# Pairing a minibinder with a DUF4156 domain protein

A binding site that combines strand, helix and loop poses several chemical problems at once. Backbone groups need hydrogen-bond partners, nonpolar side chains need cover, and charges need water or an opposite charge. Here a 90-residue minibinder meets such a site on a DUF4156 domain-containing protein from unclassified Betaproteobacteria. All structures and binding effects are computed estimates that await experimental confirmation.

Target sequence: MYKVIPAVCLLLLSACAEPARTADSVRITFRSPGEFCEGTGRSIAIERYNMKSKGGALKEALERNNGVPVIDAITRAVYGSESKSETQAAAVGTKACLNYFRGR

Starting binder: QSEEHKMALFYLAMKLLKKVRRLIREDGMSKREALRQKRDVMQEVDEELEEEAEAAAASSGAGAGVRTVPISRAQMERVWREVARRIRDD

Structure prediction before any mutation:
């Protein structure tokens, strides 16, 4: 008398556990607002600071944000600040990003 | 299109931009040469996103508010076209 083959069951369970269409899409993972703000948000703040430093208008910067409200918040904070360096602008933008999520 | 979905598209765009800019600034490629690397850049981002998803799953017991946003191949292609436009404007 033979027991059921565990290897076949394990393979079936693995296949069932995996997303059926991972090849048709990619997954963007967000662990927290803090992770987004400290990474992507900070980088955006630096880019907007550099745009402002070259004489770029706020309206022009906002048009690049594609209607994403948190990015608008970062942009407005950087343009409204008296930041003198990328580091200061990054801090201003990161704070605006975190405040955006707290105010929701 | 939810705000979360739009944030994911922006995150993807920034990852792609960073990689293309590195090819130009660090590897000395022209804009045209760097943009020809689309397949390699996209594959590298796919691998990084999978690693990030695996890392998030491994930390799920920490009580973190992990969110996963699916982005279709078609949307990723549209994001690439925007990245290419921005590179050309650099």
């Amino acid at each position: 008398m033979y027991k059921v083959i565990p290897a076949v069951c394990l393979l079936l369970l693995s296949a069932c556990a995996e997303p059926a269409r991972t090849a048709d899409s990619v997954r963007i993972t967000f662990r927290s607002p803090g992770e987004f703000c400290e990474g992507t948000g900070r980088s955006i703040a630096i880019e907007r600071y550099n745009m402002k430093s070259k004489g770029g208008a706020l309206k022009e910067a906002l048009e690049r944000n594609n209607g994403v409200p948190v990015i608008d918040a970062i942009t407005r904070a950087v343009y409204g600040s008296e930041s003198k360096s990328e580091t200061q602008a990054a801090a201003v933008g990161t704070k605006a990003c975190l405040n955006y999520f707290r105010g929701r | 299109q939810s705000e979360e979905h739009k944030m994911a598209l922006f995150y993807l765009a920034m990852k792609l931009l960073k990689k293309v800019r590195r090819l130009i600034r660090e590897d000395g490629m022209s804009k045209r040469e760097a943009l020809r690397q689309k397949r390699d850049v996209m594959q590298e981002v796919d691998e990084e996103l999978e690693e990030e998803a695996e890392a998030a799953a491994a930390s799920s017991g920490a009580g973190a508010g992990v969110r996963t946003v699916p982005i279709s191949r078609a949307q990723m292609e549209r994001v690439w076209r925007e990245v290419a436009r921005r590179i050309r404007d650099d």

In the starting model, a binder strand pairs with target residues Val26 to Phe30, while the binder's first helix lies across Ile28, Phe30 and the target's helices. Each variant is compared with the parent sequence, the best design up to that point.

## I71T

With I71T, predicted binding comes out far weaker than for the parent sequence, and no reliable pose emerges. Binder Ile71 pairs its backbone with target Val26 and packs against Ile28. Threonine keeps the branched shape but is smaller and more polar, suggesting that nonpolar cover matters here.

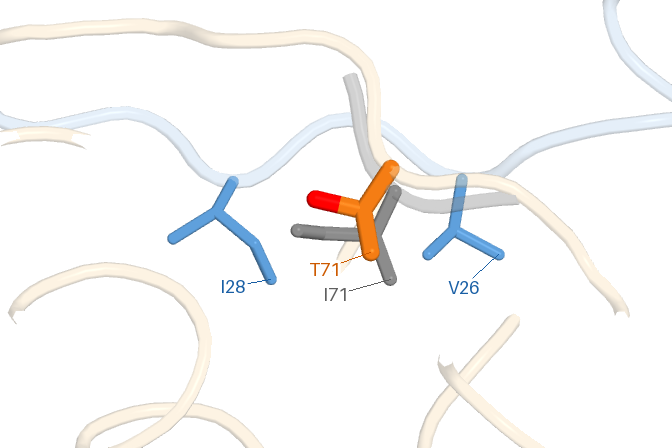
I71T laid onto the parent's pose, with the old side chain gray, the new one orange and target Val26 and Ile28 blue. Only one of the repeated predictions is pictured each time, with dashes for its possible hydrogen bonds; a bond that most other predictions lack is treated as absent in the text.

## E3D/A8L

According to the prediction, E3D/A8L binds worse than the parent. Binder Glu3 had reached target Tyr100 and Arg104, and Ala8 had nestled against Ile28 and Phe30. In a shifted pose, Asp3 meets target Thr40, Ser43 and Ile44, Leu8 meets Val68, and the backbone bond to Phe30 disappears. Either the shorter acid or the bulkier leucine could be responsible.

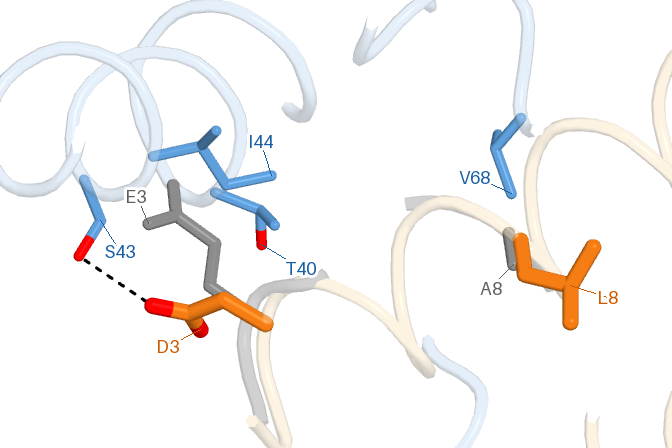
E3D/A8L with the old binder laid onto the new pose, beside target Thr40, Ser43, Ile44 and Val68.

## R21S/R73D

With R21S/R73D in place, the modelled binder appears to fall far behind the parent, with no dependable pose. Binder Arg21 had formed a salt bridge with target Glu47, and Arg73 had bonded to the backbone of Ala23 and Asp24. Serine cannot make that bridge, and Asp73 might repel Asp24, but the effects cannot be separated.

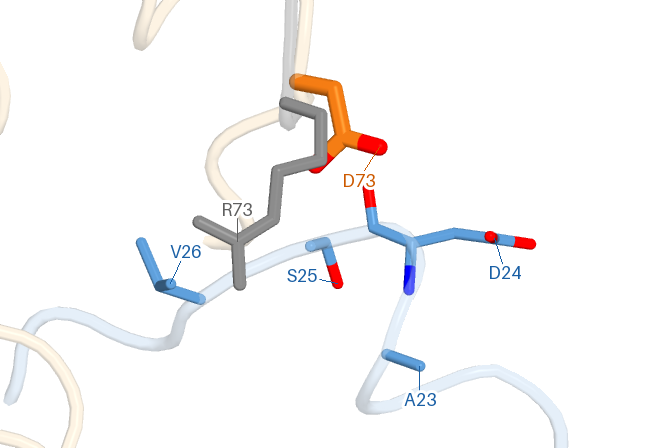
R73D laid onto the parent's pose, near target Ala23 to Val26.

## A8I

A8I is predicted to reduce affinity sharply, leaving the pose uncertain. The methyl group of binder Ala8 fits against target Ile28 and Phe30, where a branched side chain probably lacks room.

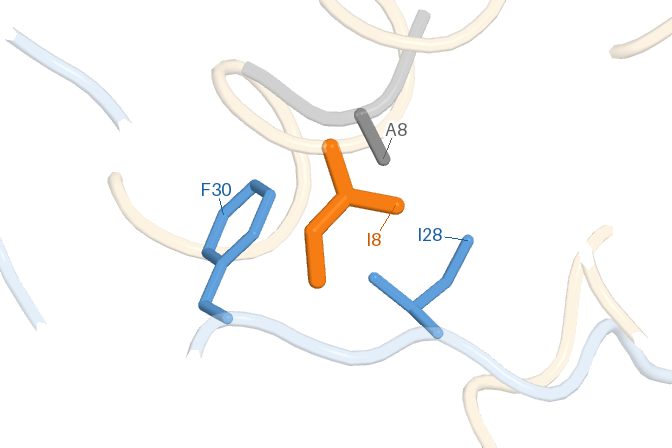
A8I beside target Ile28 and Phe30.

## A8W/A55D

The A8W/A55D variant is computed to be a much weaker binder than the parent, without a credible pose. Binder Ala55 only grazes target Arg31, whereas Ala8 sits against Ile28 and Phe30. Crowding by tryptophan would fit the other results at position 8, although Asp55 may contribute.

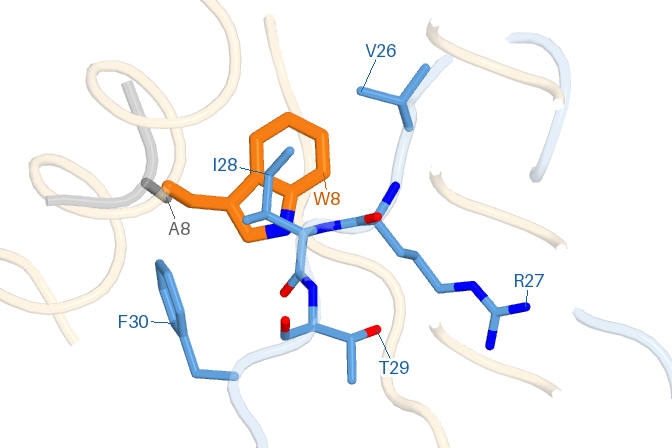
A8W laid onto the parent's pose, against target Val26 to Phe30.

## R73Q

With R73Q, predicted binding comes out far weaker, and the binder cannot be placed reliably. Binder Arg73 had hydrogen-bonded to the backbone of target Ala23 and Asp24. Glutamine removes a positive charge but could keep the backbone pairing, so the contacts do not fully explain the loss.

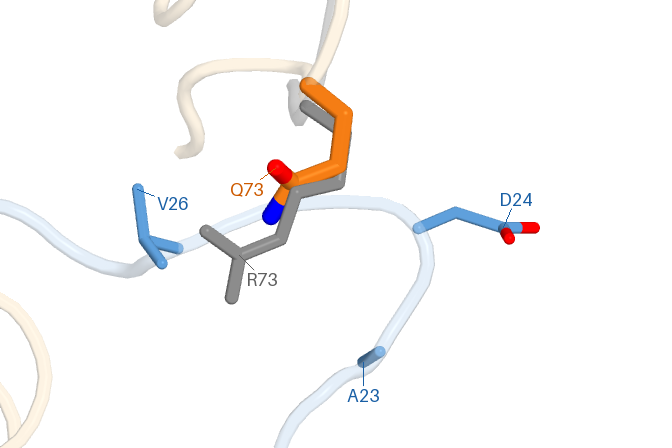
R73Q near target Ala23, Asp24 and Val26.

## L49K

According to the prediction, L49K binds far worse than the parent and finds no settled pose. Leu49, on the binder's second helix, covers target Val26 and Ile28. Lysine probably fits this patch poorly and brings a charge that is costly to bury.

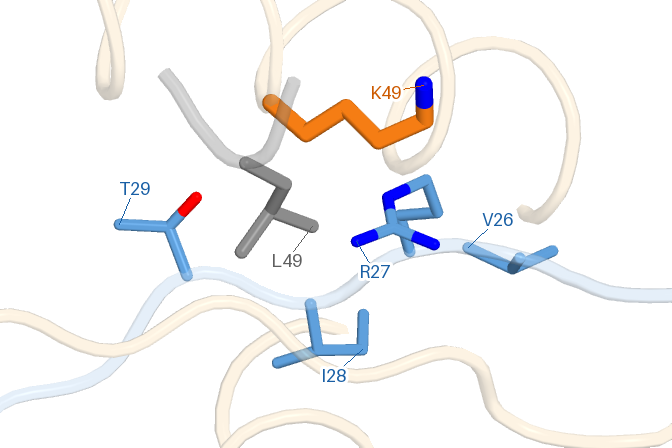
L49K beside target Val26 to Thr29.

## A55E/P70R

With A55E/P70R in place, the modelled binder appears to outbind the parent. Binder Pro70 scarcely met target Val26, but Arg70 hydrogen-bonds to Ser25 and packs along Arg27 despite their like charges. Glu55, like the alanine before it, only brushes target Arg31, while binder Ala56 gains contact with Thr29. The contacts point toward Arg70, though neither substitution is tested alone. Both are carried forward.

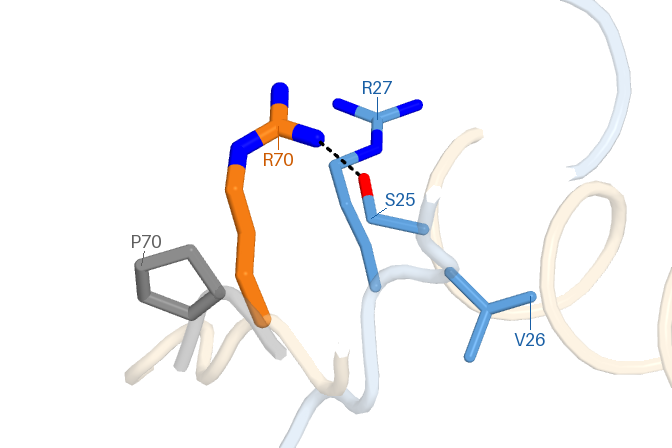
P70R beside target Ser25, Val26 and Arg27.

## L49W

L49W is predicted to reduce affinity greatly relative to the new parent, and no trustworthy pose results. Tryptophan is hydrophobic, but probably too large for the place binder Leu49 occupies over target Val26 and Ile28. Together with L49K, this suggests that both size and polarity matter.

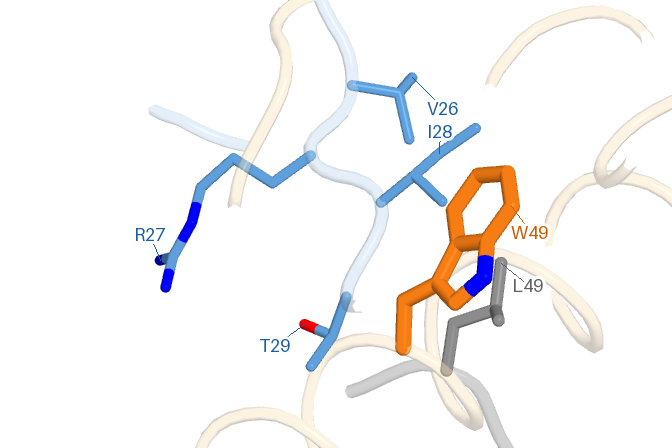
L49W beside target Val26 to Thr29.

## R67L

The R67L variant is predicted to bind much like the parent. Binder Leu67 keeps arginine's backbone bond to target Phe30 and adds packing against that residue, while Ala56 loses Thr29. The backbone seems to do the essential work here, and Arg67 stays.

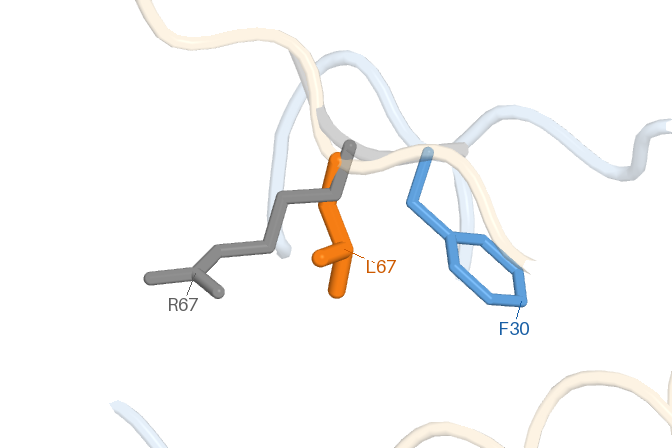
R67L beside target Phe30.

## R73I

With R73I, predicted binding comes out about equal to the parent's. Binder Ile73 retains the backbone bond to target Asp24 and spreads its packing to Ala23 and Ser25, while contacts with Pro69, Thr29 and Ile28 lapse elsewhere. Positive charge is therefore not always required. The contrast with R73Q could reflect isoleucine's packing or the changed parent. Arg73 is retained.

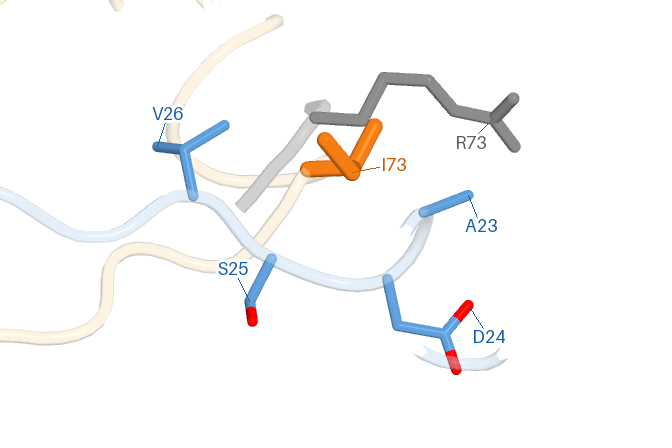
R73I beside target Ala23 to Val26.

## G65E

According to the prediction, G65E binds worse than the parent. Gly65, in a binder loop, lies just within reach of target Phe30 and Arg31. Glu65 touches target Ser32 instead, while binder Tyr11 loses Phe30 and Arg86 loses its salt bridge to Glu47. The loop may need glycine's flexibility to seat its neighbors.

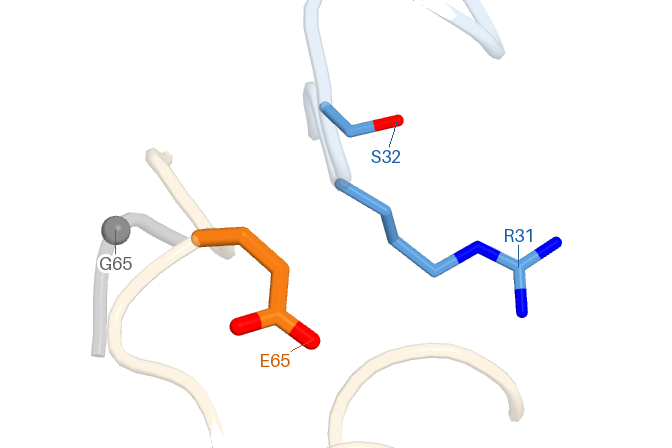
G65E near target Arg31 and Ser32.

## A56Q/R86Q

With A56Q/R86Q in place, the modelled binder appears to underperform the parent by a wide margin. Binder Gln56 keeps alanine's contact with target Thr29 and adds Arg31. Gln86 gives up arginine's salt bridge to target Glu47 and hardly reaches Glu47 or Arg64. The lost bridge is a plausible cause, even though Arg86 sat near the like charges of target Arg48 and Arg64, but Gln56 cannot be excluded.

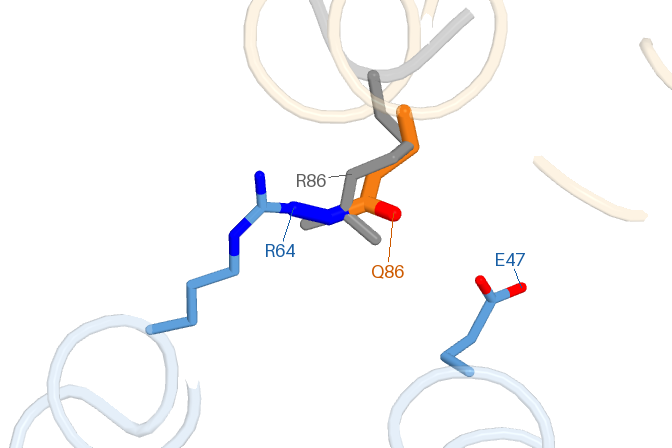
R86Q near target Glu47 and Arg64.

## M14Y

M14Y is predicted to enhance affinity over the parent. In the parent, binder Met14 rests on target Ser43 and Ile44. Tyr14 keeps both, extends to Thr40 and hydrogen-bonds to Ser43. A ring with a hydroxyl seems to suit this partly polar helix face, outweighing contacts lost elsewhere with target Val68, Phe30 and Thr29. Tyr14 joins the parent sequence.

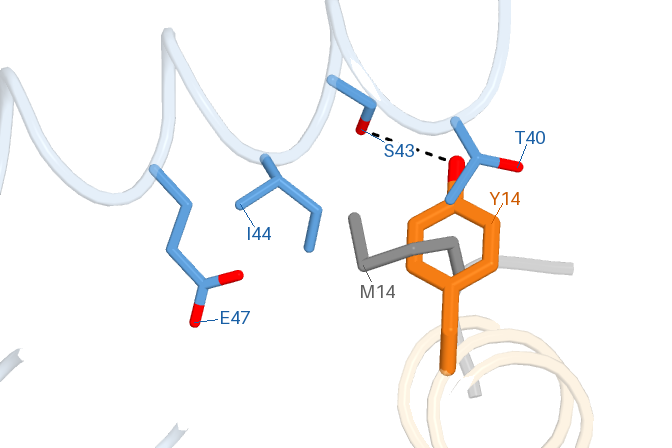
M14Y against target Thr40, Ser43, Ile44 and Glu47.

## E50P

The E50P variant is computed to be a far weaker binder than the parent, with no well-defined pose. Binder Glu50 forms a salt bridge with target Arg27. Proline removes the charge and, lacking a backbone NH, may also distort the helix that carries Leu49.

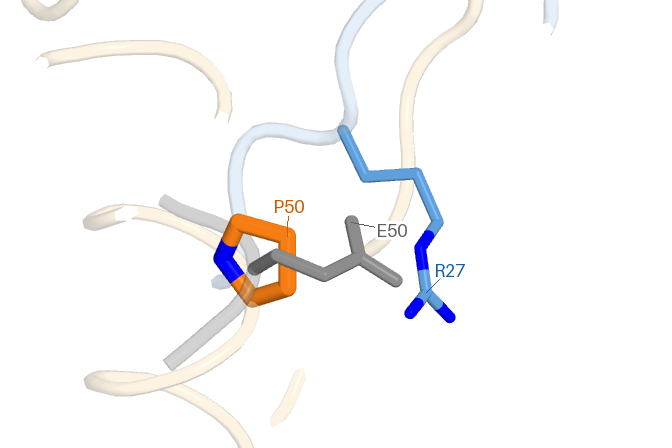
E50P laid onto the parent's pose, near target Arg27.

## Y11K

With Y11K, predicted binding comes out stronger than for the parent. Binder Tyr11 had packed against target Ile28 and Thr40. Lys11 lies along Ile28 and Phe30, hydrogen-bonds to the Thr29 backbone and forms a salt bridge with Glu35. Binder Tyr14 switches its hydrogen bond from target Ser43 to Glu47, and Lys6 regains Val68, though Met7 and Phe10 shed some packing. Lysine probably suits this spot because its hydrocarbon stem covers nonpolar surface while its tip finds polar partners. The substitution is kept.

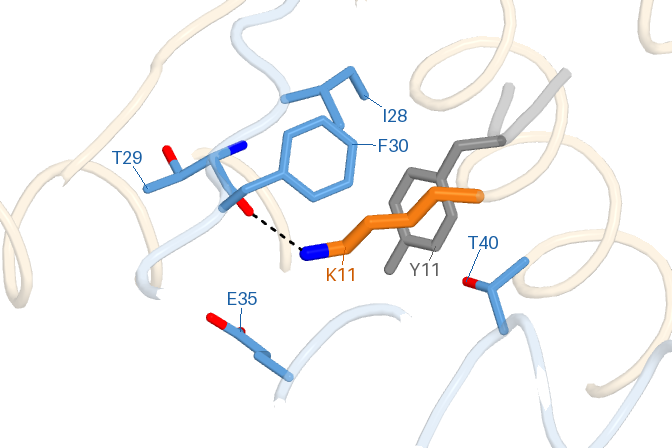
Y11K among target Ile28, Thr29, Phe30, Glu35 and Thr40.

## What the target asks of a binder

The best design carries Y11K/M14Y/A55E/P70R. It is predicted to bind far better than the starting binder, with a confidently modelled interface.

Final binder: QSEEHKMALFKLAYKLLKKVRRLIREDGMSKREALRQKRDVMQEVDEELEEEAEEAAASSGAGAGVRTVRISRAQMERVWREVARRIRDD

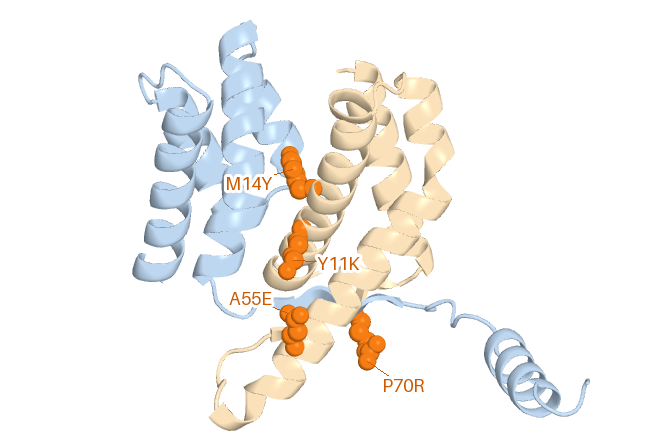
The final complex, with the target pale blue, the binder pale orange and the substituted side chains as orange spheres.

The predictions favor a binder that pairs residues 67, 69, 71 and 73 with the target's backbone and covers target Val26, Ile28 and Phe30 with closely fitting side chains: a small alanine at binder position 8, leucine at 49 and isoleucine at 71. Binder Met7 and Phe10 add packing around target Phe36, Val70, Ile71 and Phe101, though neither is varied.

Around this core, the models prefer long side chains with polar tips. Binder Lys11 reaches target Glu35, Tyr14 and the arginines at 21 and 86 meet Glu47, Glu50 pairs with Arg27, Arg70 reaches Ser25, and Glu3 meets Arg104. The evidence for positions 3, 21, 70 and 86 comes only from paired substitutions. Position 67 tolerates leucine, and position 73 isoleucine.

The predictions argue against added bulk at 8 or 49, polar groups at 49 or 71, proline at 50, glutamate in place of Gly65 and, at least in the starting binder, glutamine at 73.